Interviewer: The target is 8-oxo-dGTP diphosphatase from Spirochaetaceae: MPKSVAGIIKKDQKFLLGKRKPGGSIGGKWEFPGGKVESKESLEDALKREFLEELDVEIEVNKFIVMKDFSTNGHKFKLYAFYIDLKSDNIKYNEHDKFDYFTIDEIKKLGDNFADSDKLLLEHL

The starting antibody Fv is: VH: DVQLQQSGAELVRPGASVKLSCKASGYSSTFRALHWVKQTPVHGLEWIGAIFRYPGSTAYSQKFKGKATKTADKSSSTAYMELRSLTSEDSAVYYCTIFDLNKDAWIYWGQGTLVTVSS VL: DIVMTQSPKSMSMSVGERVTLSCKASENIDDDVSWYQQKPEQSPKLLIYGASTRATGVPDRFTGSGSATDFTLTLSSVQAEDLADYYCGQDFDSTNTFGAGTKLELK

Computed backbone of the complex, before any changes:
Amino acid sequence: MPKSVAGIIKKDQKFLLGKRKPGGSIGGKWEFPGGKVESKESLEDALKREFLEELDVEIEVNKFIVMKDFSTNGHKFKLYAFYIDLKSDNIKYNEHDKFDYFTIDEIKKLGDNFADSDKLLLEHL
Amino acid sequence: DVQLQQSGAELVRPGASVKLSCKASGYSSTFRALHWVKQTPVHGLEWIGAIFRYPGSTAYSQKFKGKATKTADKSSSTAYMELRSLTSEDSAVYYCTIFDLNKDAWIYWGQGTLVTVSS
Amino acid sequence: DIVMTQSPKSMSMSVGERVTLSCKASENIDDDVSWYQQKPEQSPKLLIYGASTRATGVPDRFTGSGSATDFTLTLSSVQAEDLADYYCGQDFDSTNTFGAGTKLELK
């Protein structure tokens, strides 16, 4: 089963989201940063790699939150969410147009502008 | 060293409830989850469900929805599973076990708790 | 739920014989299979994960193979201490299921 990781950064009841650059299947949608786990890659290494690739930042992985199955049009994967901390506030925008902090209620108001698989995580935050 | 110490054997009447415990020590929960498994001679090993860190964040086998309720102590050292409306079909050995999220396998198992439902 | 079908249900073997245990999934589960040994009066013990990777400390006479729906556990030369029940388990999706087991007895 394919696996994906999501890094959850919480400050003052708000959560860091990134808005994907235009293009691709989820272009323009907000998401918790993360990505696909590569062959023979651990979940921790995938989180660290994705944050280096997408934000050019080191992270510390703190707590496992939940695993959720996601299926769309016969494509299945397991989404693993972790609370993490950024080791620096100097981030790059390699794959995203914006980063911002949202409350849960603000995320819910994004509707179709929020990544579908990440909606499964909200009740566990 | 990881240790999973389960509560002692239970002899209970039909219709009652029982609450089983599993005390886990010596393991990092960051990349692991606690699961429960039922064992009978007829059916072998049957997965009951998983406890994730967030309360109410559980996955259950379809067979055990409504039968089993899982909770964890907020100190995260002890997990509980309550079985309700007991029948003779609930007589079994119940294991707590640690699932490794990177290996995709049940890597550590408790000693098991025997539950006997007898009229 | 994904059904895991193990065969045979039981078998009797002599020390030194080669044994092959079968586990078949009701649908394609890639290599998301693990194998467990349970000796009498003991808890299950992980033998193989990812269909073919031996867990630490497992003797090399235990070999896991297969993919998709058909999986096998092979003992190249059965030893007296291999008397146990053997289970396959899957975690392909969150339904997680085990086979009914194969009982290995020694003559």

Designer: Every structure and outcome here comes from prediction, and no binding has been measured.

Interviewer: Numbering each chain sequentially, what happens with H:Thr30 to Asn, H:Phe52 to Tyr and H:Asn102 to Asp?

Designer: The predicted effect is strongly negative. In the starting design, our reference, H:Thr30 in CDR-H1 only grazes the target, H:Phe52 in CDR-H2 rests on target Phe64 and Val66, and H:Asn102 in CDR-H3 lies against target Ser42 and hydrogen-bonds to the Leu43 backbone. The candidate has no reliable pose, so contacts cannot explain the drop.

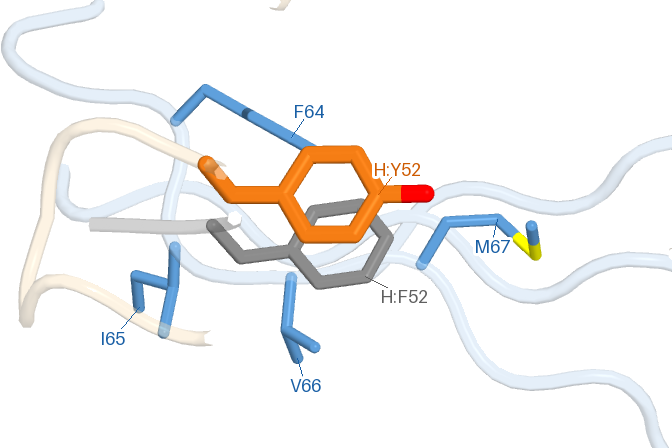
H:Phe52 to Tyr near target Phe64 and Val66, with the old side chain gray, the new one orange and target residues blue. Dashes in these pictures mark polar contacts in a single prediction; the text goes by what most predictions agree on, which may be fewer bonds.

Interviewer: What about H:Ser57 to Tyr with L:Asp93 to Tyr?

Designer: That scores far below the reference. H:Ser57 in CDR-H2 hydrogen-bonds to target His124, while L:Asp93 in CDR-L3 merely brushes the target. The rings may be too bulky, but the new placement is uncertain.

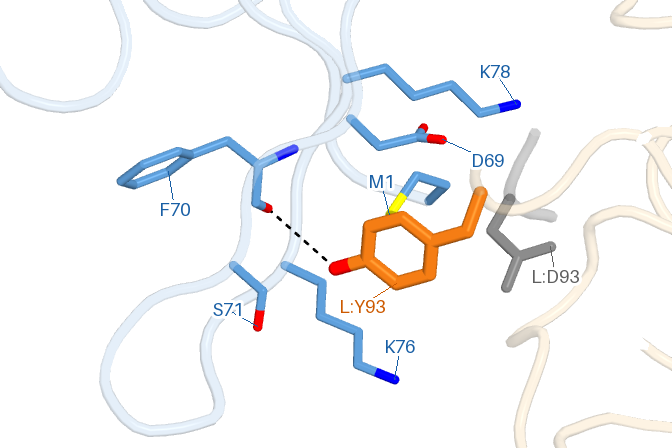
L:Asp93 to Tyr near target Met1, Asp69 and Lys78.

Interviewer: And H:Phe31 to Leu, H:Tyr54 to Trp and L:Asp32 to Leu?

Designer: They are predicted to be very damaging, leaving no dependable pose. H:Phe31 sits against target Leu43, Glu44, Val61 and Phe82, and H:Tyr54 skims Ile65 and His124. L:Asp32 in CDR-L1 hydrogen-bonds to the target's Met1 backbone, which a leucine side chain cannot do.

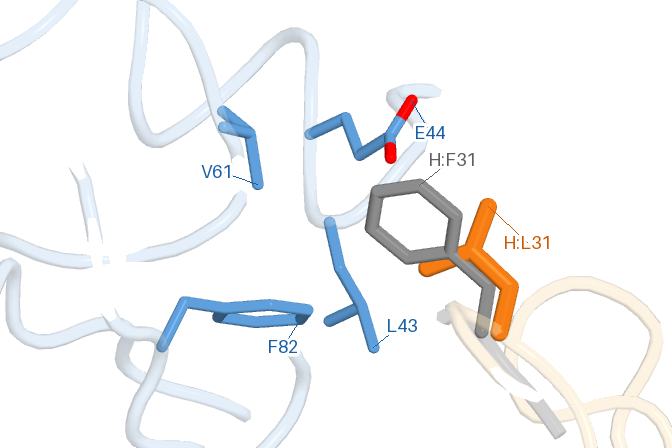
H:Phe31 to Leu among target Leu43, Glu44, Val61 and Phe82.

Interviewer: How do H:Phe31 to Thr and L:Ser94 to Tyr fare?

Designer: This candidate falls far below the reference and cannot be placed with confidence. Threonine offers less surface to the largely hydrophobic patch under H:Phe31, and tyrosine may disturb the hydrogen bonds from L:Ser94 to target Asp69. Either could be responsible.

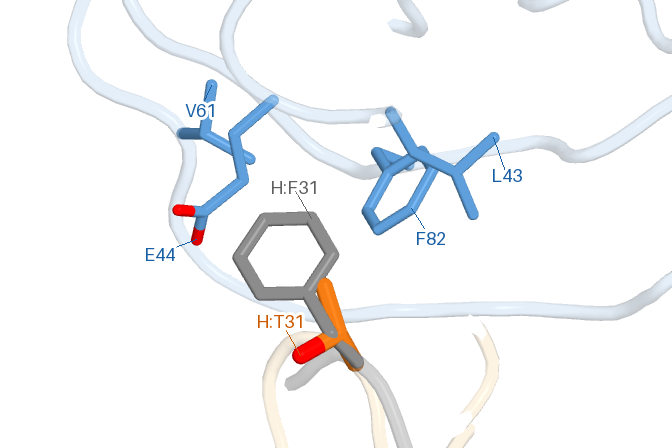
H:Phe31 to Thr beside target Leu43, Glu44, Val61 and Phe82.

Interviewer: Take H:Phe31 to Trp, H:Ser57 to Thr and H:Asp104 to Trp.

Designer: The predicted effect is sharply negative. The antibody adopts a different pose, in which H:Trp31 and H:Thr57 have no lasting contact with the target. In CDR-H3, H:Asp104's salt bridge to target Lys3 gives way to tryptophan packing on Met1 and Pro2, which apparently does not make up for the losses.

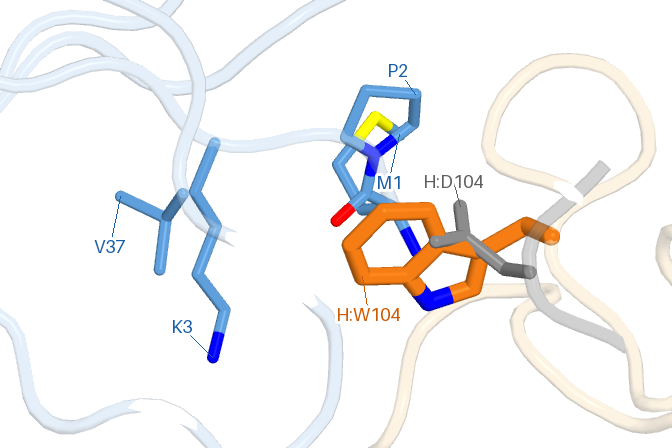
H:Asp104 to Trp near target Met1, Pro2 and Lys3, with the old binder laid onto the new pose.

Interviewer: What of H:Thr30 to Asn, H:Tyr54 to Phe and L:Asp91 to Thr?

Designer: Together they are predicted to be helpful, and this becomes the reference. H:Asn30 hydrogen-bonds to the target's Asn62 backbone, and both it and H:Phe54 lie against Lys63, whose long hydrocarbon stem can suit a ring. In CDR-L3, L:Thr91 keeps the backbone hydrogen bond to target Lys78 but gives up the salt bridge, and L:Ser94 loses its backbone bond to Asp69. The new heavy-chain contacts may outweigh those losses.

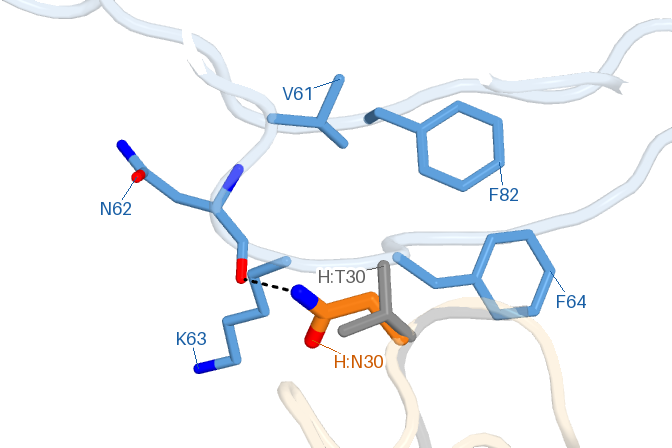
H:Thr30 to Asn beside target Val61, Asn62 and Lys63.

Interviewer: From there, H:Phe31 to Trp, H:Leu101 to Phe and H:Asp104 to Ile?

Designer: That is predicted to be very harmful, with no trustworthy pose. H:Leu101 in CDR-H3 nestles among target Leu43, Phe64 and Tyr80, where a ring might not fit. The candidate also enlarges H:Phe31 and removes the charge that pairs with target Lys3, so the cause is unresolved.

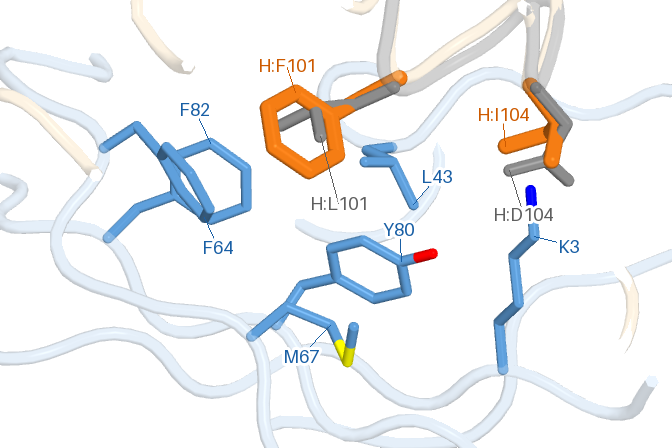
H:Leu101 to Phe and H:Asp104 to Ile near target Lys3, Leu43, Phe64 and Tyr80, with the candidate laid onto the reference's pose.

Interviewer: Suppose we take H:Phe52 to Tyr and H:Asn102 to Asp on this reference?

Designer: The pair scores above it, and both edits carry forward. H:Tyr52 still covers target Phe64 and Val66, and H:Asp102 keeps the contact with Ser42 and the bond to the Leu43 backbone. Unchanged contacts do not explain the gain. This design differs from the first candidate only by H:Phe54 and L:Thr91, so context seems to matter greatly.

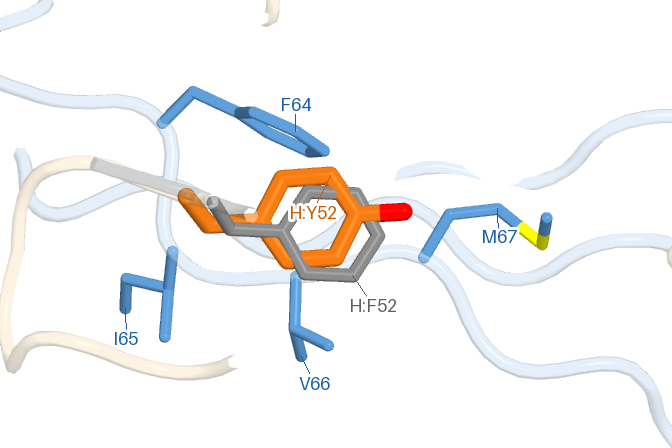
H:Phe52 to Tyr beside target Phe64 and Val66.

Interviewer: How about H:Asn30 to Arg, H:Tyr52 to Trp and L:Ser94 to Gln?

Designer: The predicted effect is heavily negative. H:Asn30 bonds to the backbone of target Val61 and Asn62, H:Tyr52 lies on Phe64 and Val66, and L:Ser94 bonds to Asp69. Every replacement is larger, so crowding is plausible, though the pose is too uncertain to show it.

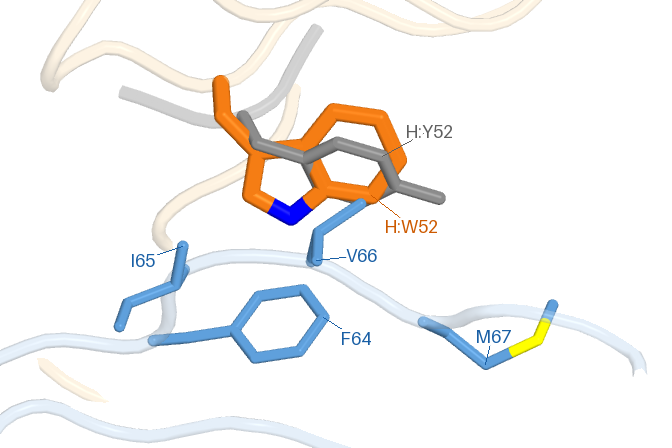
H:Tyr52 to Trp near target Phe64 and Val66, with the candidate laid onto the reference's pose.

Interviewer: And H:Phe31 to Arg, H:Tyr52 to Ser and L:Asp30 to Asn?

Designer: Those are predicted to be highly damaging. H:Arg31 leaves the phenylalanine's patch, and L:Asn30 in CDR-L1 loses the bond to the target's Met1 backbone. H:Ser52 keeps target Phe64 and bonds to the Ile65 backbone but lets go of Val66. Nearby binder residues find new packing, apparently too little to replace the rings.

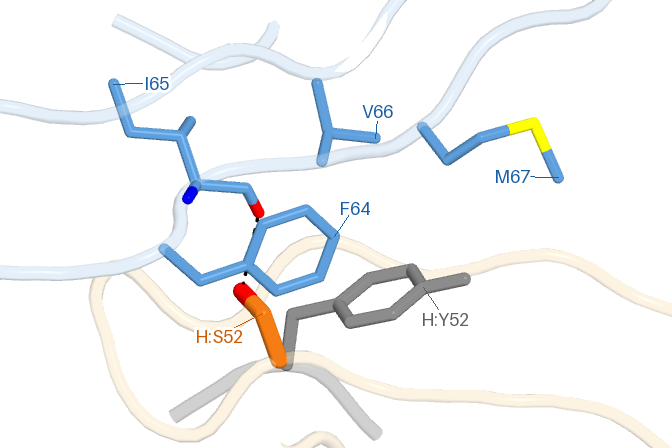
H:Tyr52 to Ser beside target Phe64, Ile65 and Val66.

Interviewer: What comes of L:Asp30 to Thr with L:Phe92 to Ile?

Designer: It scores well below the reference, with no clear pose. Both original residues hold target Met1, L:Asp30 by a hydrogen bond and L:Phe92 by packing. Smaller, branched side chains may reach it poorly.

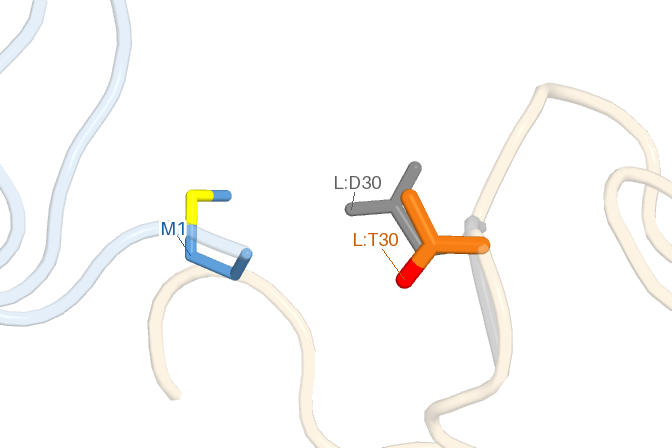
L:Asp30 to Thr near target Met1, with the candidate laid onto the reference's pose.

Interviewer: Consider H:Asn30 to Phe, H:Ser57 to Ile and H:Asp102 to Ser.

Designer: The set is predicted to be very harmful, and its placement is unreliable. Phenylalanine and isoleucine cannot make the side-chain hydrogen bonds that may anchor the antibody at target Val61, Asn62 and His124, and serine may be too short to reach the Leu43 backbone.

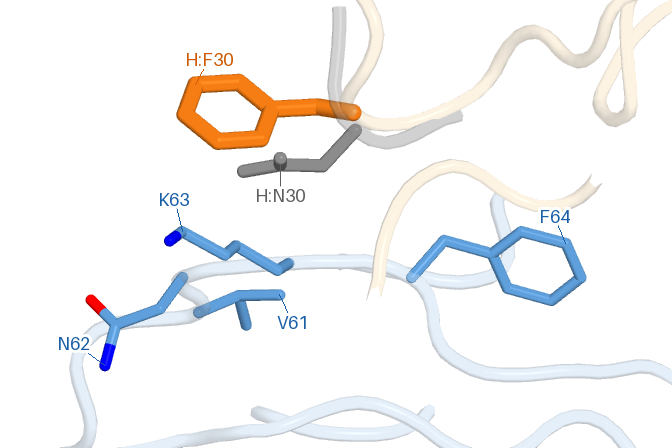
H:Asn30 to Phe near target Val61, Asn62 and Lys63.

Interviewer: What about L:Asp30 to Ile and L:Asp32 to Met?

Designer: The predicted effect is strongly negative, and no convincing pose emerges. Both aspartates hydrogen-bond to the target's Met1 backbone, so that spot probably needs polar partners rather than hydrophobic ones.

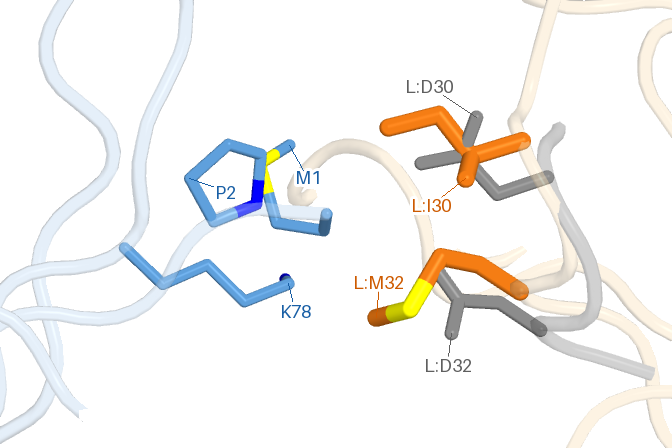
L:Asp32 to Met and L:Asp30 to Ile near target Met1, Pro2 and Lys78.

Interviewer: And H:Ala33 to Val, L:Ala55 to Tyr and L:Phe92 to Tyr?

Designer: They are predicted to be advantageous, and all are kept. H:Val33 packs against target Phe64, which alanine only grazed. L:Tyr92 retains Met1 and adds a backbone hydrogen bond to target Lys78, while position 55 in CDR-L2 has no stable contact before or after. CDR-H1 also shifts its hold: H:Arg32 gains target Phe64 and a salt bridge to Glu44, as H:Phe31 releases Leu43 and Glu44 and H:Asn30 loses its bond to Asn62. No single edit can take the credit.

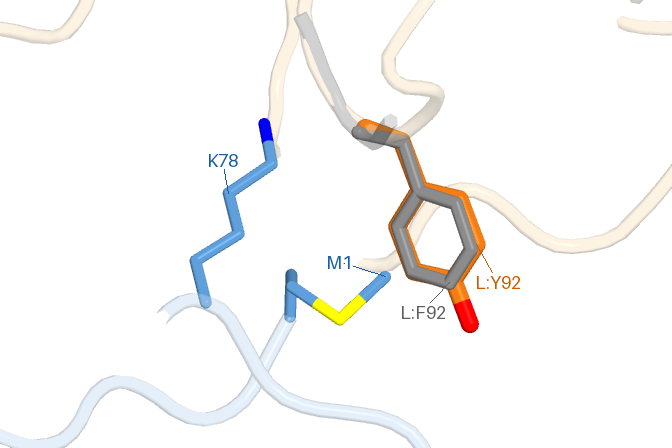
L:Phe92 to Tyr beside target Met1 and Lys78.

Interviewer: Which design is best overall?

Designer: That last candidate, which scores far above the start and has a confidently predicted interface: VH: DVQLQQSGAELVRPGASVKLSCKASGYSSNFRVLHWVKQTPVHGLEWIGAIYRFPGSTAYSQKFKGKATKTADKSSSTAYMELRSLTSEDSAVYYCTIFDLDKDAWIYWGQGTLVTVSS VL: DIVMTQSPKSMSMSVGERVTLSCKASENIDDDVSWYQQKPEQSPKLLIYGASTRYTGVPDRFTGSGSATDFTLTLSSVQAEDLADYYCGQTYDSTNTFGAGTKLELK

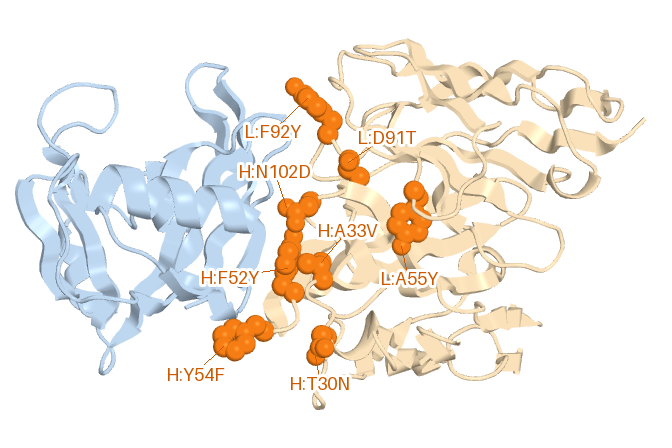
The final complex, with the target pale blue, the binder pale orange and side chains that differ from the start as orange spheres.

Interviewer: So what does this target want from a binder?

Designer: The predictions favor hydrophobic cover around target Phe64, supplied by H:Val33, H:Tyr52 and H:Leu101, with H:Phe54 against Lys63 and Tyr83 and H:Pro55 against Ile65 and His124. Around that they favor polar anchors: H:Arg32 for target Glu44, a small H:Ser57 for His124, H:Asp102 for the Leu43 backbone, and L:Asp30 and L:Asp32 for the Met1 backbone. L:Tyr92 covers Met1, and its backbone joins that of L:Thr91 in holding target Lys78.

They disfavor bulky or hydrophobic replacements for those anchors, and candidates that swap H:Phe31 or put tryptophan or serine at H:52. Since edits always come in groups, these warnings describe combinations, and an edit that fares badly in one setting may suit another.